# Redesigning a minibinder against a MoaD/ThiS family protein

The target is a MoaD/ThiS family protein from a Planctomycetaceae bacterium.

Target sequence: MPELLNLSSAITLQSKGSNCFEVIMVSVFIPPVLRTLSGGVRHVEIDAATVRDVVESLETQFPGMKQRLCEGDMLRPGINVAIGSRICGRALHEPIPDESEVHFLPAVAGG

Starting binder sequence: PSLLVEFDGDDIEVYYITPDGRLVYLRVKRNTSRDEIREQFKRRFFESLGLEYSSEFDSVLEELFRRLQ

In silico complex, binder last:
């Protein structure tokens, strides 16, 4: 029925909130210390809006990664996340802009 | 500030971290010439930190090359 097709299209347009999902691909760089778990993979493209999404996706792709990165509802002490050039600390709720680079870094200062 | 250089197979990964929490990241191959490393690091350095860091760049680059010896 043409009216049903139009209604489906109109529902999609009228339900813009439910269809506001955007594919946000970010480049996640796996540090060398974790590459045993990734089988040597150095970076992946992930559909993620927050650091939590990144961690969950890494765990799905590479079992054990979340345990290595997280303690409770935060990154482990001694691990920071950087989004582009901005180091954001240990928070998992930190939002990630489109096409960003995400790095997990040791928090230990080097000379 | 912190400079970390990691070797992984044929890759050299460079992390420069400023005291105010900004990251400059560069990955190059082991066979990358010194001149090419300088140009790539310069590009990433100034994209991340801006022109006010010009004098800092020279000292960081010198330290990077010392670690790559």
């Amino acid at each position: 029925m043409p009216e049903l097709l139009n209604l489906s299209s109109a529902i999609t347009l009228q339900s813009k909130g439910s269809n506001c999902f955007e594919v946000i691909m970010v480049s996640v760089f796996i540090p060398p210390v974790l590459r045993t778990l990734s089988g040597g993979v150095r970076h992946v493209e992930i559909d993620a809006a927050t650091v939590r999404d990144v961690v969950e996706s890494l765990e799905t792709q590479f079992p054990g990664m979340k345990q290595r990165l997280c303690e409770g509802d935060m990154l482990r002490p001694g691990i920071n996340v950087a989004i582009g050039s901005r180091i954001c600390g240990r928070a998992l709720h930190e939002p990630i802009p489109d096409e960003s680079e995400v790095h997990f870094l040791p928090a230990v200062a080097g000379g | 500030p912190s400079l970390l250089v990691e070797f992984d197979g044929d890759d050299i990964e460079v992390y420069y971290i400023t005291p105010d929490g900004r990251l400059v990241y560069l990955r190059v191959k082991r066979n990358t010439s010194r001149d090419e490393i300088r140009e790539q690091f310069k590009r990433r350095f100034f994209e991340s930190l801006g022109l006010e860091y010009s004098s800092e760049f020279d000292s960081v680059l010198e330290e990077l090359f010392r670690r790559l010896q």

Every structure and binding outcome here is a computer prediction, and none has been measured in an experiment.

## Round 1: Asp8Arg

Asp8, on the binder's first strand, forms salt bridges with target Arg35 and Arg42, and a backbone hydrogen bond with the latter. Replacing it with arginine sends computed binding sharply down, and the starting design remains the parent. The variant cannot be placed on the target with any confidence, probably because reversing the charge turns attraction to these arginines into repulsion.

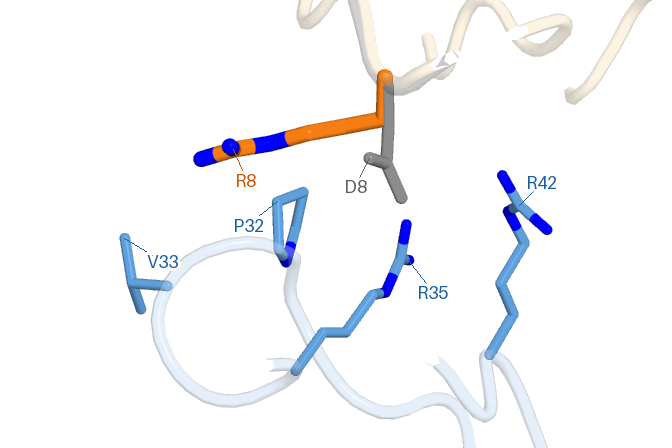
Asp8Arg laid onto the parent's pose near target Pro32, Val33, Arg35 and Arg42, with the old side chain gray, the new one orange and target residues blue. In every panel, a dashed line is a polar contact in that particular model; only those that persist from model to model count as bonds in the text.

## Round 2: Asp11Tyr

On the binder's second strand, Asp11 lies against target Arg42 and pairs with its charge. The modelled interaction gets stronger with tyrosine, and this variant becomes the parent.

Tyr11 itself makes no consistent contact. Binder Leu4 now meets target Pro106 and Val108, and binder Ile17 reaches target Leu105, while binder Asp8 loses its salt bridge to target Arg42 and binder Tyr25 leaves target Phe29. The benefit may come indirectly, from a shift toward nonpolar packing elsewhere.

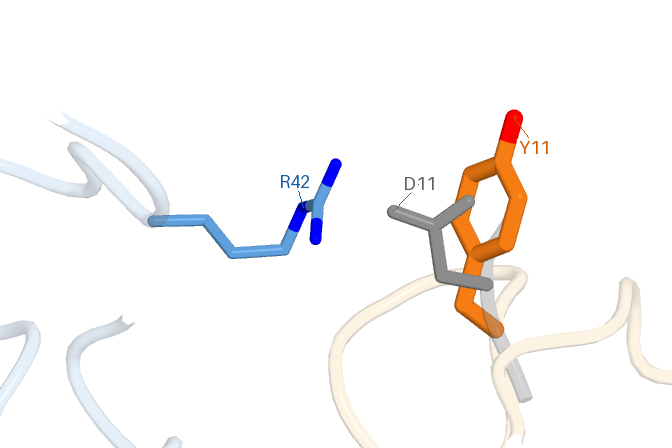
Asp11Tyr beside target Arg42.

## Round 3: Gly21Asn/Arg27Glu

Both positions are on the binder's third strand. Gly21 makes a backbone hydrogen bond with target Ile87, while Arg27 rests on target Arg42, close to both its positive charge and that of target Arg35. Computed binding goes up, and both substitutions are carried forward.

Asn21 keeps the backbone bond and adds packing against target Ile87. Glu27 forms a salt bridge with target Arg42 and a hydrogen bond with target His43. Binder Tyr11 and Glu13 also engage that arginine, though contacts with target Pro106 and Val108 are lost. Relief of charge repulsion is a plausible reason for the gain, but neither substitution is tested alone.

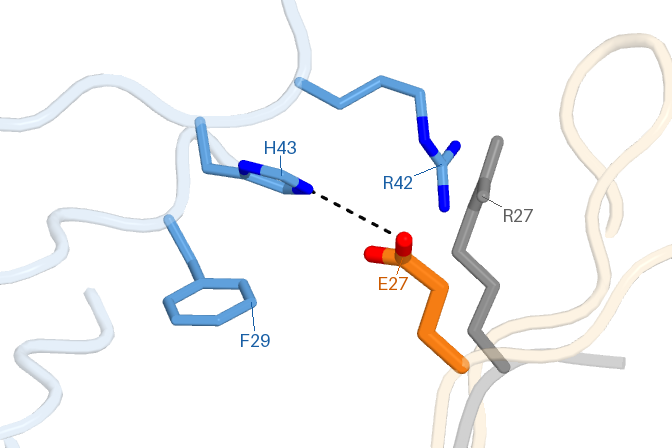
Arg27Glu among target Phe29, Arg42 and His43.

## Round 4: Glu27Gln

Binder Glu27 pairs with target Arg42 and hydrogen-bonds to target His43. Computed binding holds about level with glutamine, so the parent stays. Gln27 only grazes target Arg35 and Arg42, which suggests that the salt bridge is dispensable here and that avoiding a positive charge may matter more than supplying a negative one.

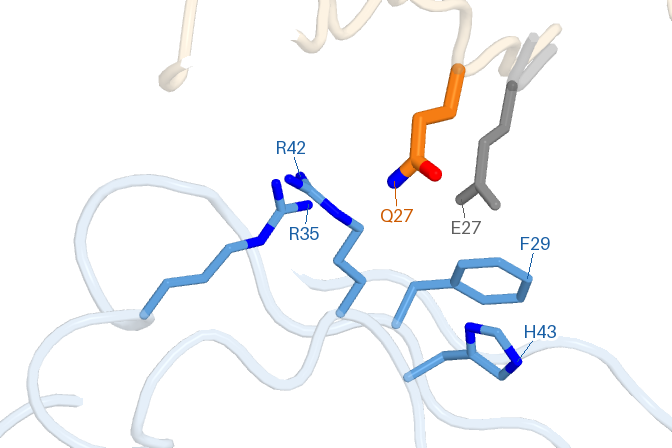
Glu27Gln with target Phe29, Arg35, Arg42 and His43.

## Round 5: Leu23Phe

Leu23, on the binder's third strand, nestles among target Ala82, Ser85, Ile87, His103 and Leu105, and its backbone bonds to that of Ser85. Phenylalanine makes the modelled interaction weaker and is not kept.

The ring has the same partners, but binder Asn21 stops packing against target Ile87. Contacts alone hardly explain the decline; a larger, stiffer side chain may fit this mostly nonpolar patch less well.

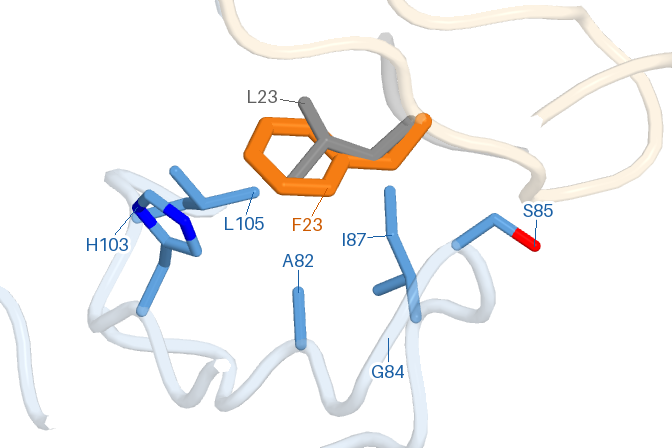
Leu23Phe amid target Ala82, Gly84, Ser85, Ile87, His103 and Leu105.

## Round 6: Asn21Ser

Binder Asn21 meets target Ile87 through both packing and a backbone hydrogen bond. With serine, the modelled interaction is essentially unchanged, and the parent keeps asparagine. Ser21 retains only the backbone bond, so the extra packing seems to contribute little.

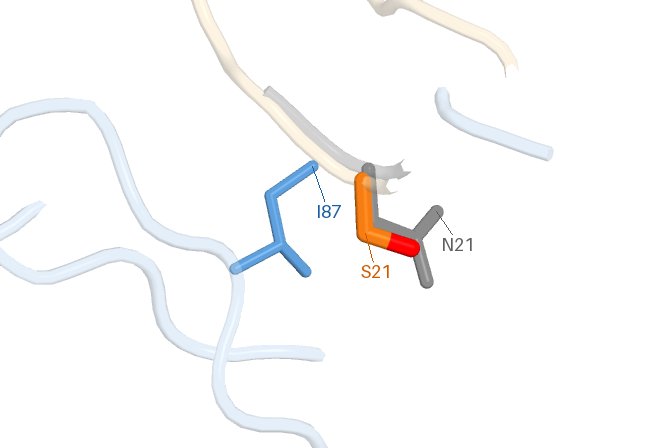
Asn21Ser next to target Ile87.

## Round 7: Arg44Tyr

From the binder's first helix, Arg44 forms a salt bridge with target Glu101. Computed binding falls steeply with tyrosine, which is discarded.

Tyr44 finds no lasting partner, and binder Asn21 loses its backbone bond to target Ile87. New contacts with target Pro32 and Pro106 do not compensate. The charge pair probably anchors the helix in a way a neutral ring cannot.

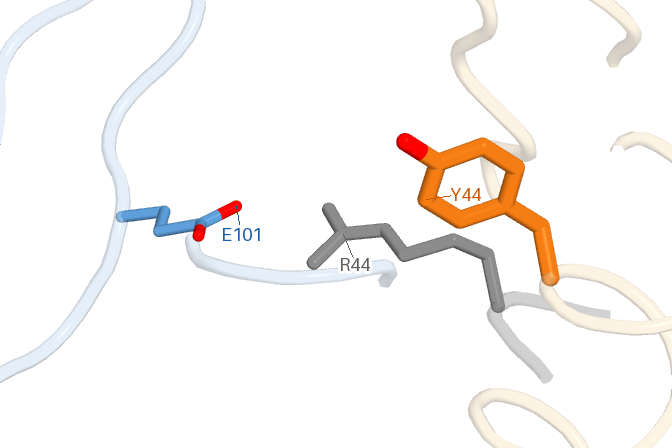
Arg44Tyr near target Glu101.

## Round 8: Asn21Phe/Arg44Ile

In the parent, binder Asn21 touches and hydrogen-bonds to target Ile87, and binder Arg44 pairs with target Glu101. The modelled interaction weakens when both are replaced, so neither substitution is adopted.

Phe21 keeps just the backbone bond and Ile44 has no stable contact, although binder Ile17 reaches target Val108. The missing salt bridge is a likely cause given round 7, but the two effects cannot be separated.

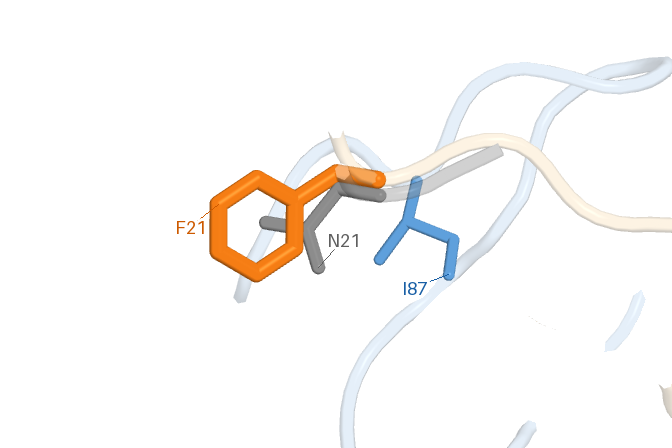
Asn21Phe beside target Ile87.

## Round 9: Leu23Glu

Binder Leu23 fills the patch formed by target Ala82, Ser85, Ile87, His103 and Leu105. Glutamate here leaves the modelled interaction much weaker, and the parent is retained.

Glu23 keeps the backbone bond to target Ser85 but packs only against target Ala82 and Ile87. Binder Arg22 also ends up near the like charge of target Arg86. Shielding a carboxylate from water among nonpolar groups is costly, which probably explains much of the loss.

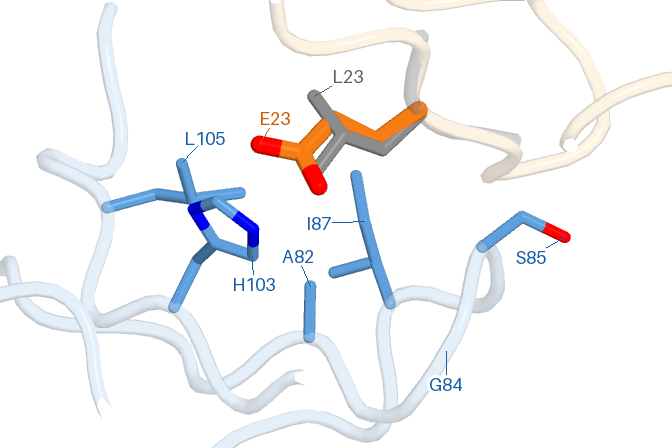
Leu23Glu surrounded by target Ala82, Gly84, Ser85, Ile87, His103 and Leu105.

## Round 10: Glu13Gln

Glu13, on the binder's second strand, forms salt bridges with target Arg35 and Arg42. Computed binding goes down with glutamine, and the substitution is dropped.

Gln13 rests against target Pro32 without either salt bridge, and binder Glu27 loses its hydrogen bond to target His43. Because glutamine is about the size of glutamate, the charge appears to be what matters.

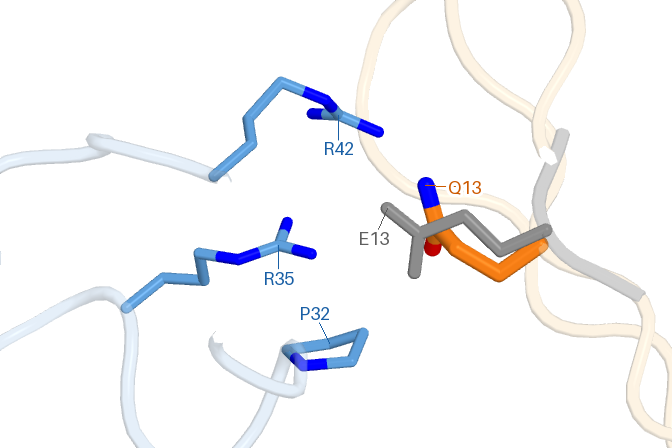
Glu13Gln with target Pro32, Arg35 and Arg42.

## Round 11: Ser48Leu

Ser48, in the binder's first helix, only brushes target Ser85. Leucine gives a weaker modelled interaction, so serine stays.

Leu48 contacts target Gly84 and makes a backbone hydrogen bond with target Ser85, but the backbone bond between binder Asn21 and target Ile87 disappears. Extra bulk against this loop may nudge the neighboring strand, though the contacts do not settle the cause.

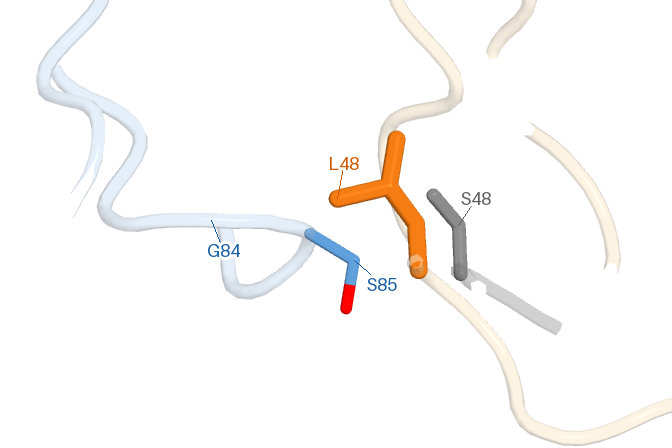
Ser48Leu by target Gly84 and Ser85.

## Round 12: Glu13Asp

Binder Glu13 pairs with target Arg35 and Arg42, and aspartate offers the same charge on a shorter side chain. Computed binding rises, making this variant the parent.

Asp13 keeps both salt bridges and also sits against target Pro32. The gain comes despite the loss of hydrogen bonds from binder Asn21 to target Ile87 and from binder Glu27 to target His43. The shorter acid may fit more snugly and give up less freedom of movement on binding.

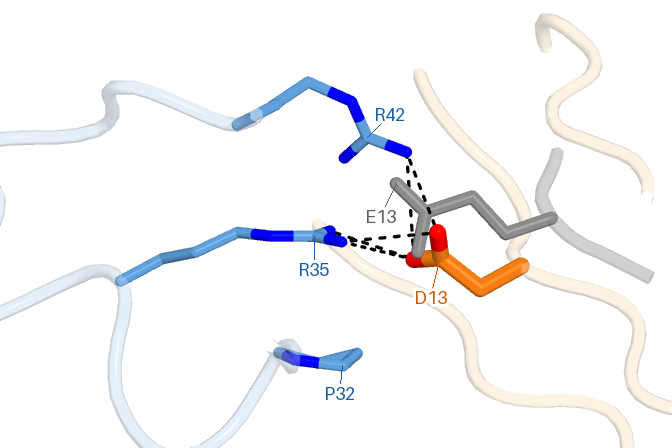
Glu13Asp among target Pro32, Arg35 and Arg42.

## Round 13: Glu27Asp

Binder Glu27 now lies along target Arg42 and forms a salt bridge with it. Shortening it makes no clear difference to computed binding, and glutamate is retained.

Asp27 keeps the salt bridge without the packing, while binder Asp8 and Asp13 lose their own bridges to target Arg42. The binder's acids seem able to share this arginine in different ways at little cost.

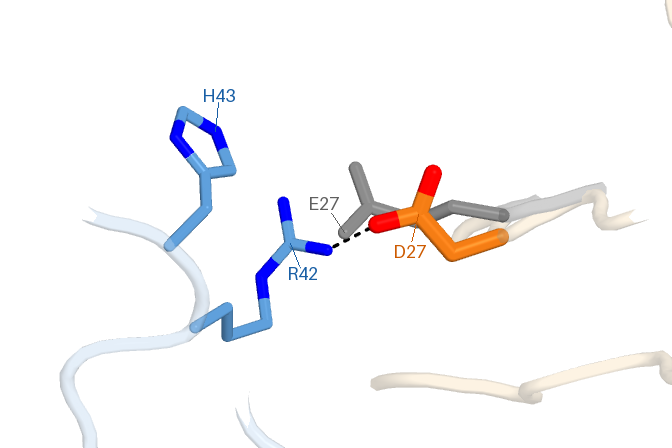
Glu27Asp near target Arg42 and His43.

## Round 14: Tyr15Val

Tyr15, on the binder's second strand, leans on target Leu105. The modelled interaction stays about the same with valine, and the parent stands. Val15 still reaches that leucine, which binder Leu23 now touches too, and binder Arg22 gains a hydrogen bond to target Ser85. A smaller nonpolar group apparently suffices.

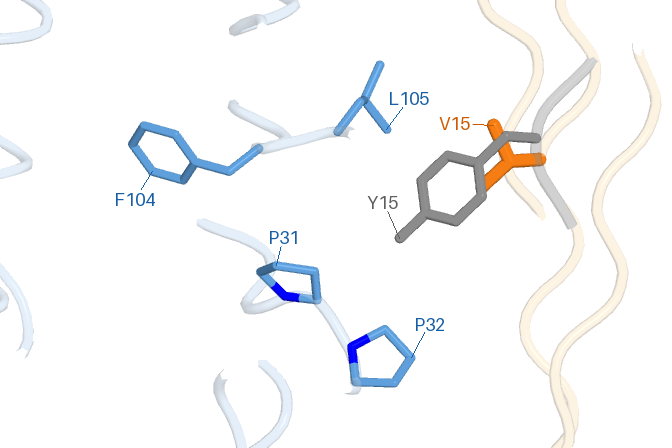
Tyr15Val with target Pro31, Pro32, Phe104 and Leu105.

## Round 15: Leu23Glu

In the current parent, binder Leu23 contacts target Ala82, Ser85, Ile87 and His103. Glutamate lowers computed binding and is set aside.

Glu23 keeps the backbone bond to target Ser85 and the other contacts, but no longer packs against that serine. Binder Asn21 trades packing for a backbone bond with target Ile87. The penalty is milder than in round 9, but again suggests that a charge suits this patch poorly.

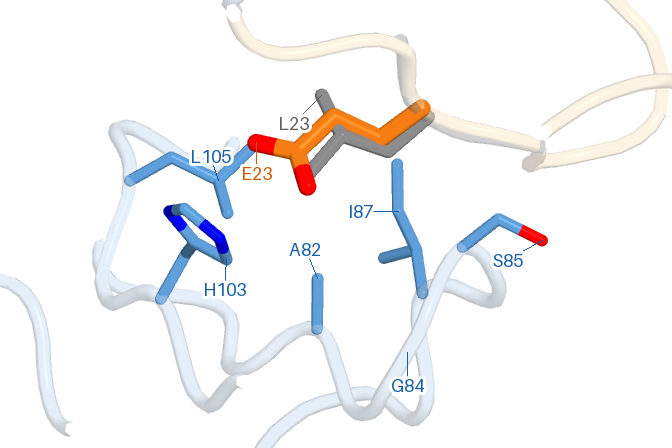
Leu23Glu in the patch of target Ala82, Gly84, Ser85, Ile87, His103 and Leu105.

## Round 16: Glu6Asn

Glu6, on the binder's first strand, rests against target Pro32. Computed binding scarcely moves with asparagine, so the parent is unchanged. Asn6 keeps the contact, while binder Asp13 leaves that proline and binder Leu23 meets target Leu105. Glu6 had no salt bridge, which may be why its charge is expendable.

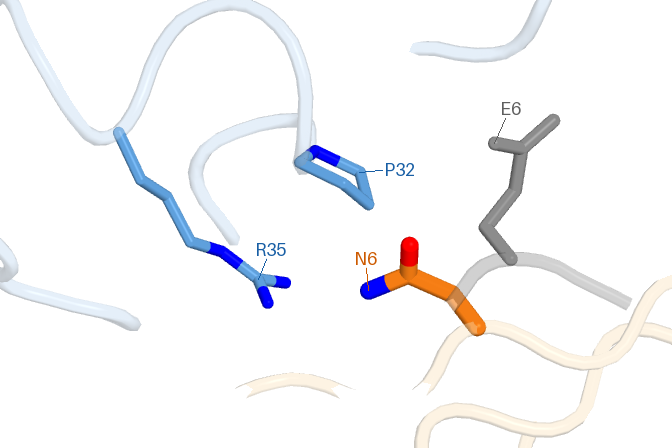
Glu6Asn beside target Pro32 and Arg35.

## Round 17: Asp13Tyr/Glu27Gln

Binder Asp13 touches target Pro32 and pairs with target Arg35 and Arg42, while binder Glu27 also pairs with Arg42. Replacing both makes the modelled interaction far weaker, and the parent is kept.

Tyr13 retains only the proline contact, and Gln27 hardly reaches target Arg42. Glu27Gln alone was tolerated in an earlier parent, so position 13 is the likelier cause, though removing both acids may compound the loss.

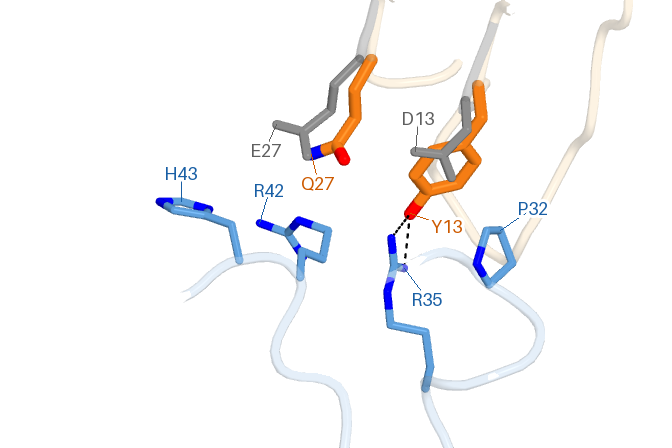
Asp13Tyr/Glu27Gln with target Pro32, Arg35, Arg42 and His43.

## What the predictions favor

The best design comes from round 12 and carries Asp11Tyr/Glu13Asp/Gly21Asn/Arg27Glu. Its interface is modelled with confidence, and its computed binding is far stronger than that of the starting design.

Final binder sequence: PSLLVEFDGDYIDVYYITPDNRLVYLEVKRNTSRDEIREQFKRRFFESLGLEYSSEFDSVLEELFRRLQ

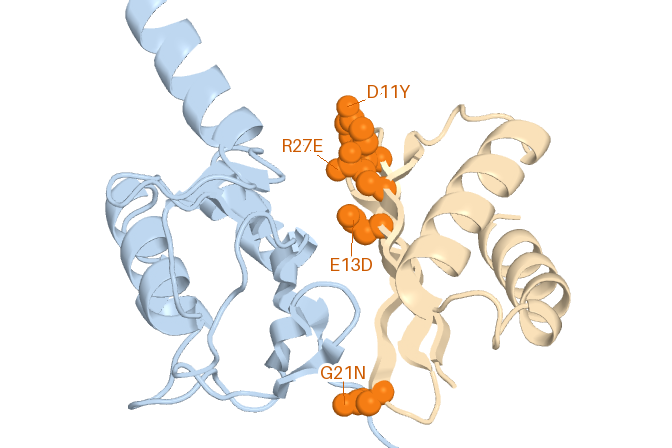
The final complex, with the target pale blue, the binder pale orange and side chains that differ from the start as orange spheres.

The predictions favor acids facing target Arg35 and Arg42, with aspartate at binder positions 8 and 13. Not every nearby position needs one: tyrosine does better than aspartate at binder position 11, and glutamate, aspartate and glutamine are comparable at 27. On the binder's helix, they favor Arg44 opposite target Glu101, and serine over leucine at position 48.

Binder position 23 does best with leucine, set among target Ala82, Ile87 and His103 and bonded through its backbone to target Ser85. Binder Ile17 and Tyr25 extend this packing, though neither was varied. There is more freedom at binder positions 6, 15 and 21, which accept asparagine, valine and serine respectively.

The changes to avoid, by these predictions, are a positive charge facing the target's arginines, loss of the charge at binder position 13 or 44, and an acid or an aromatic ring in place of binder Leu23.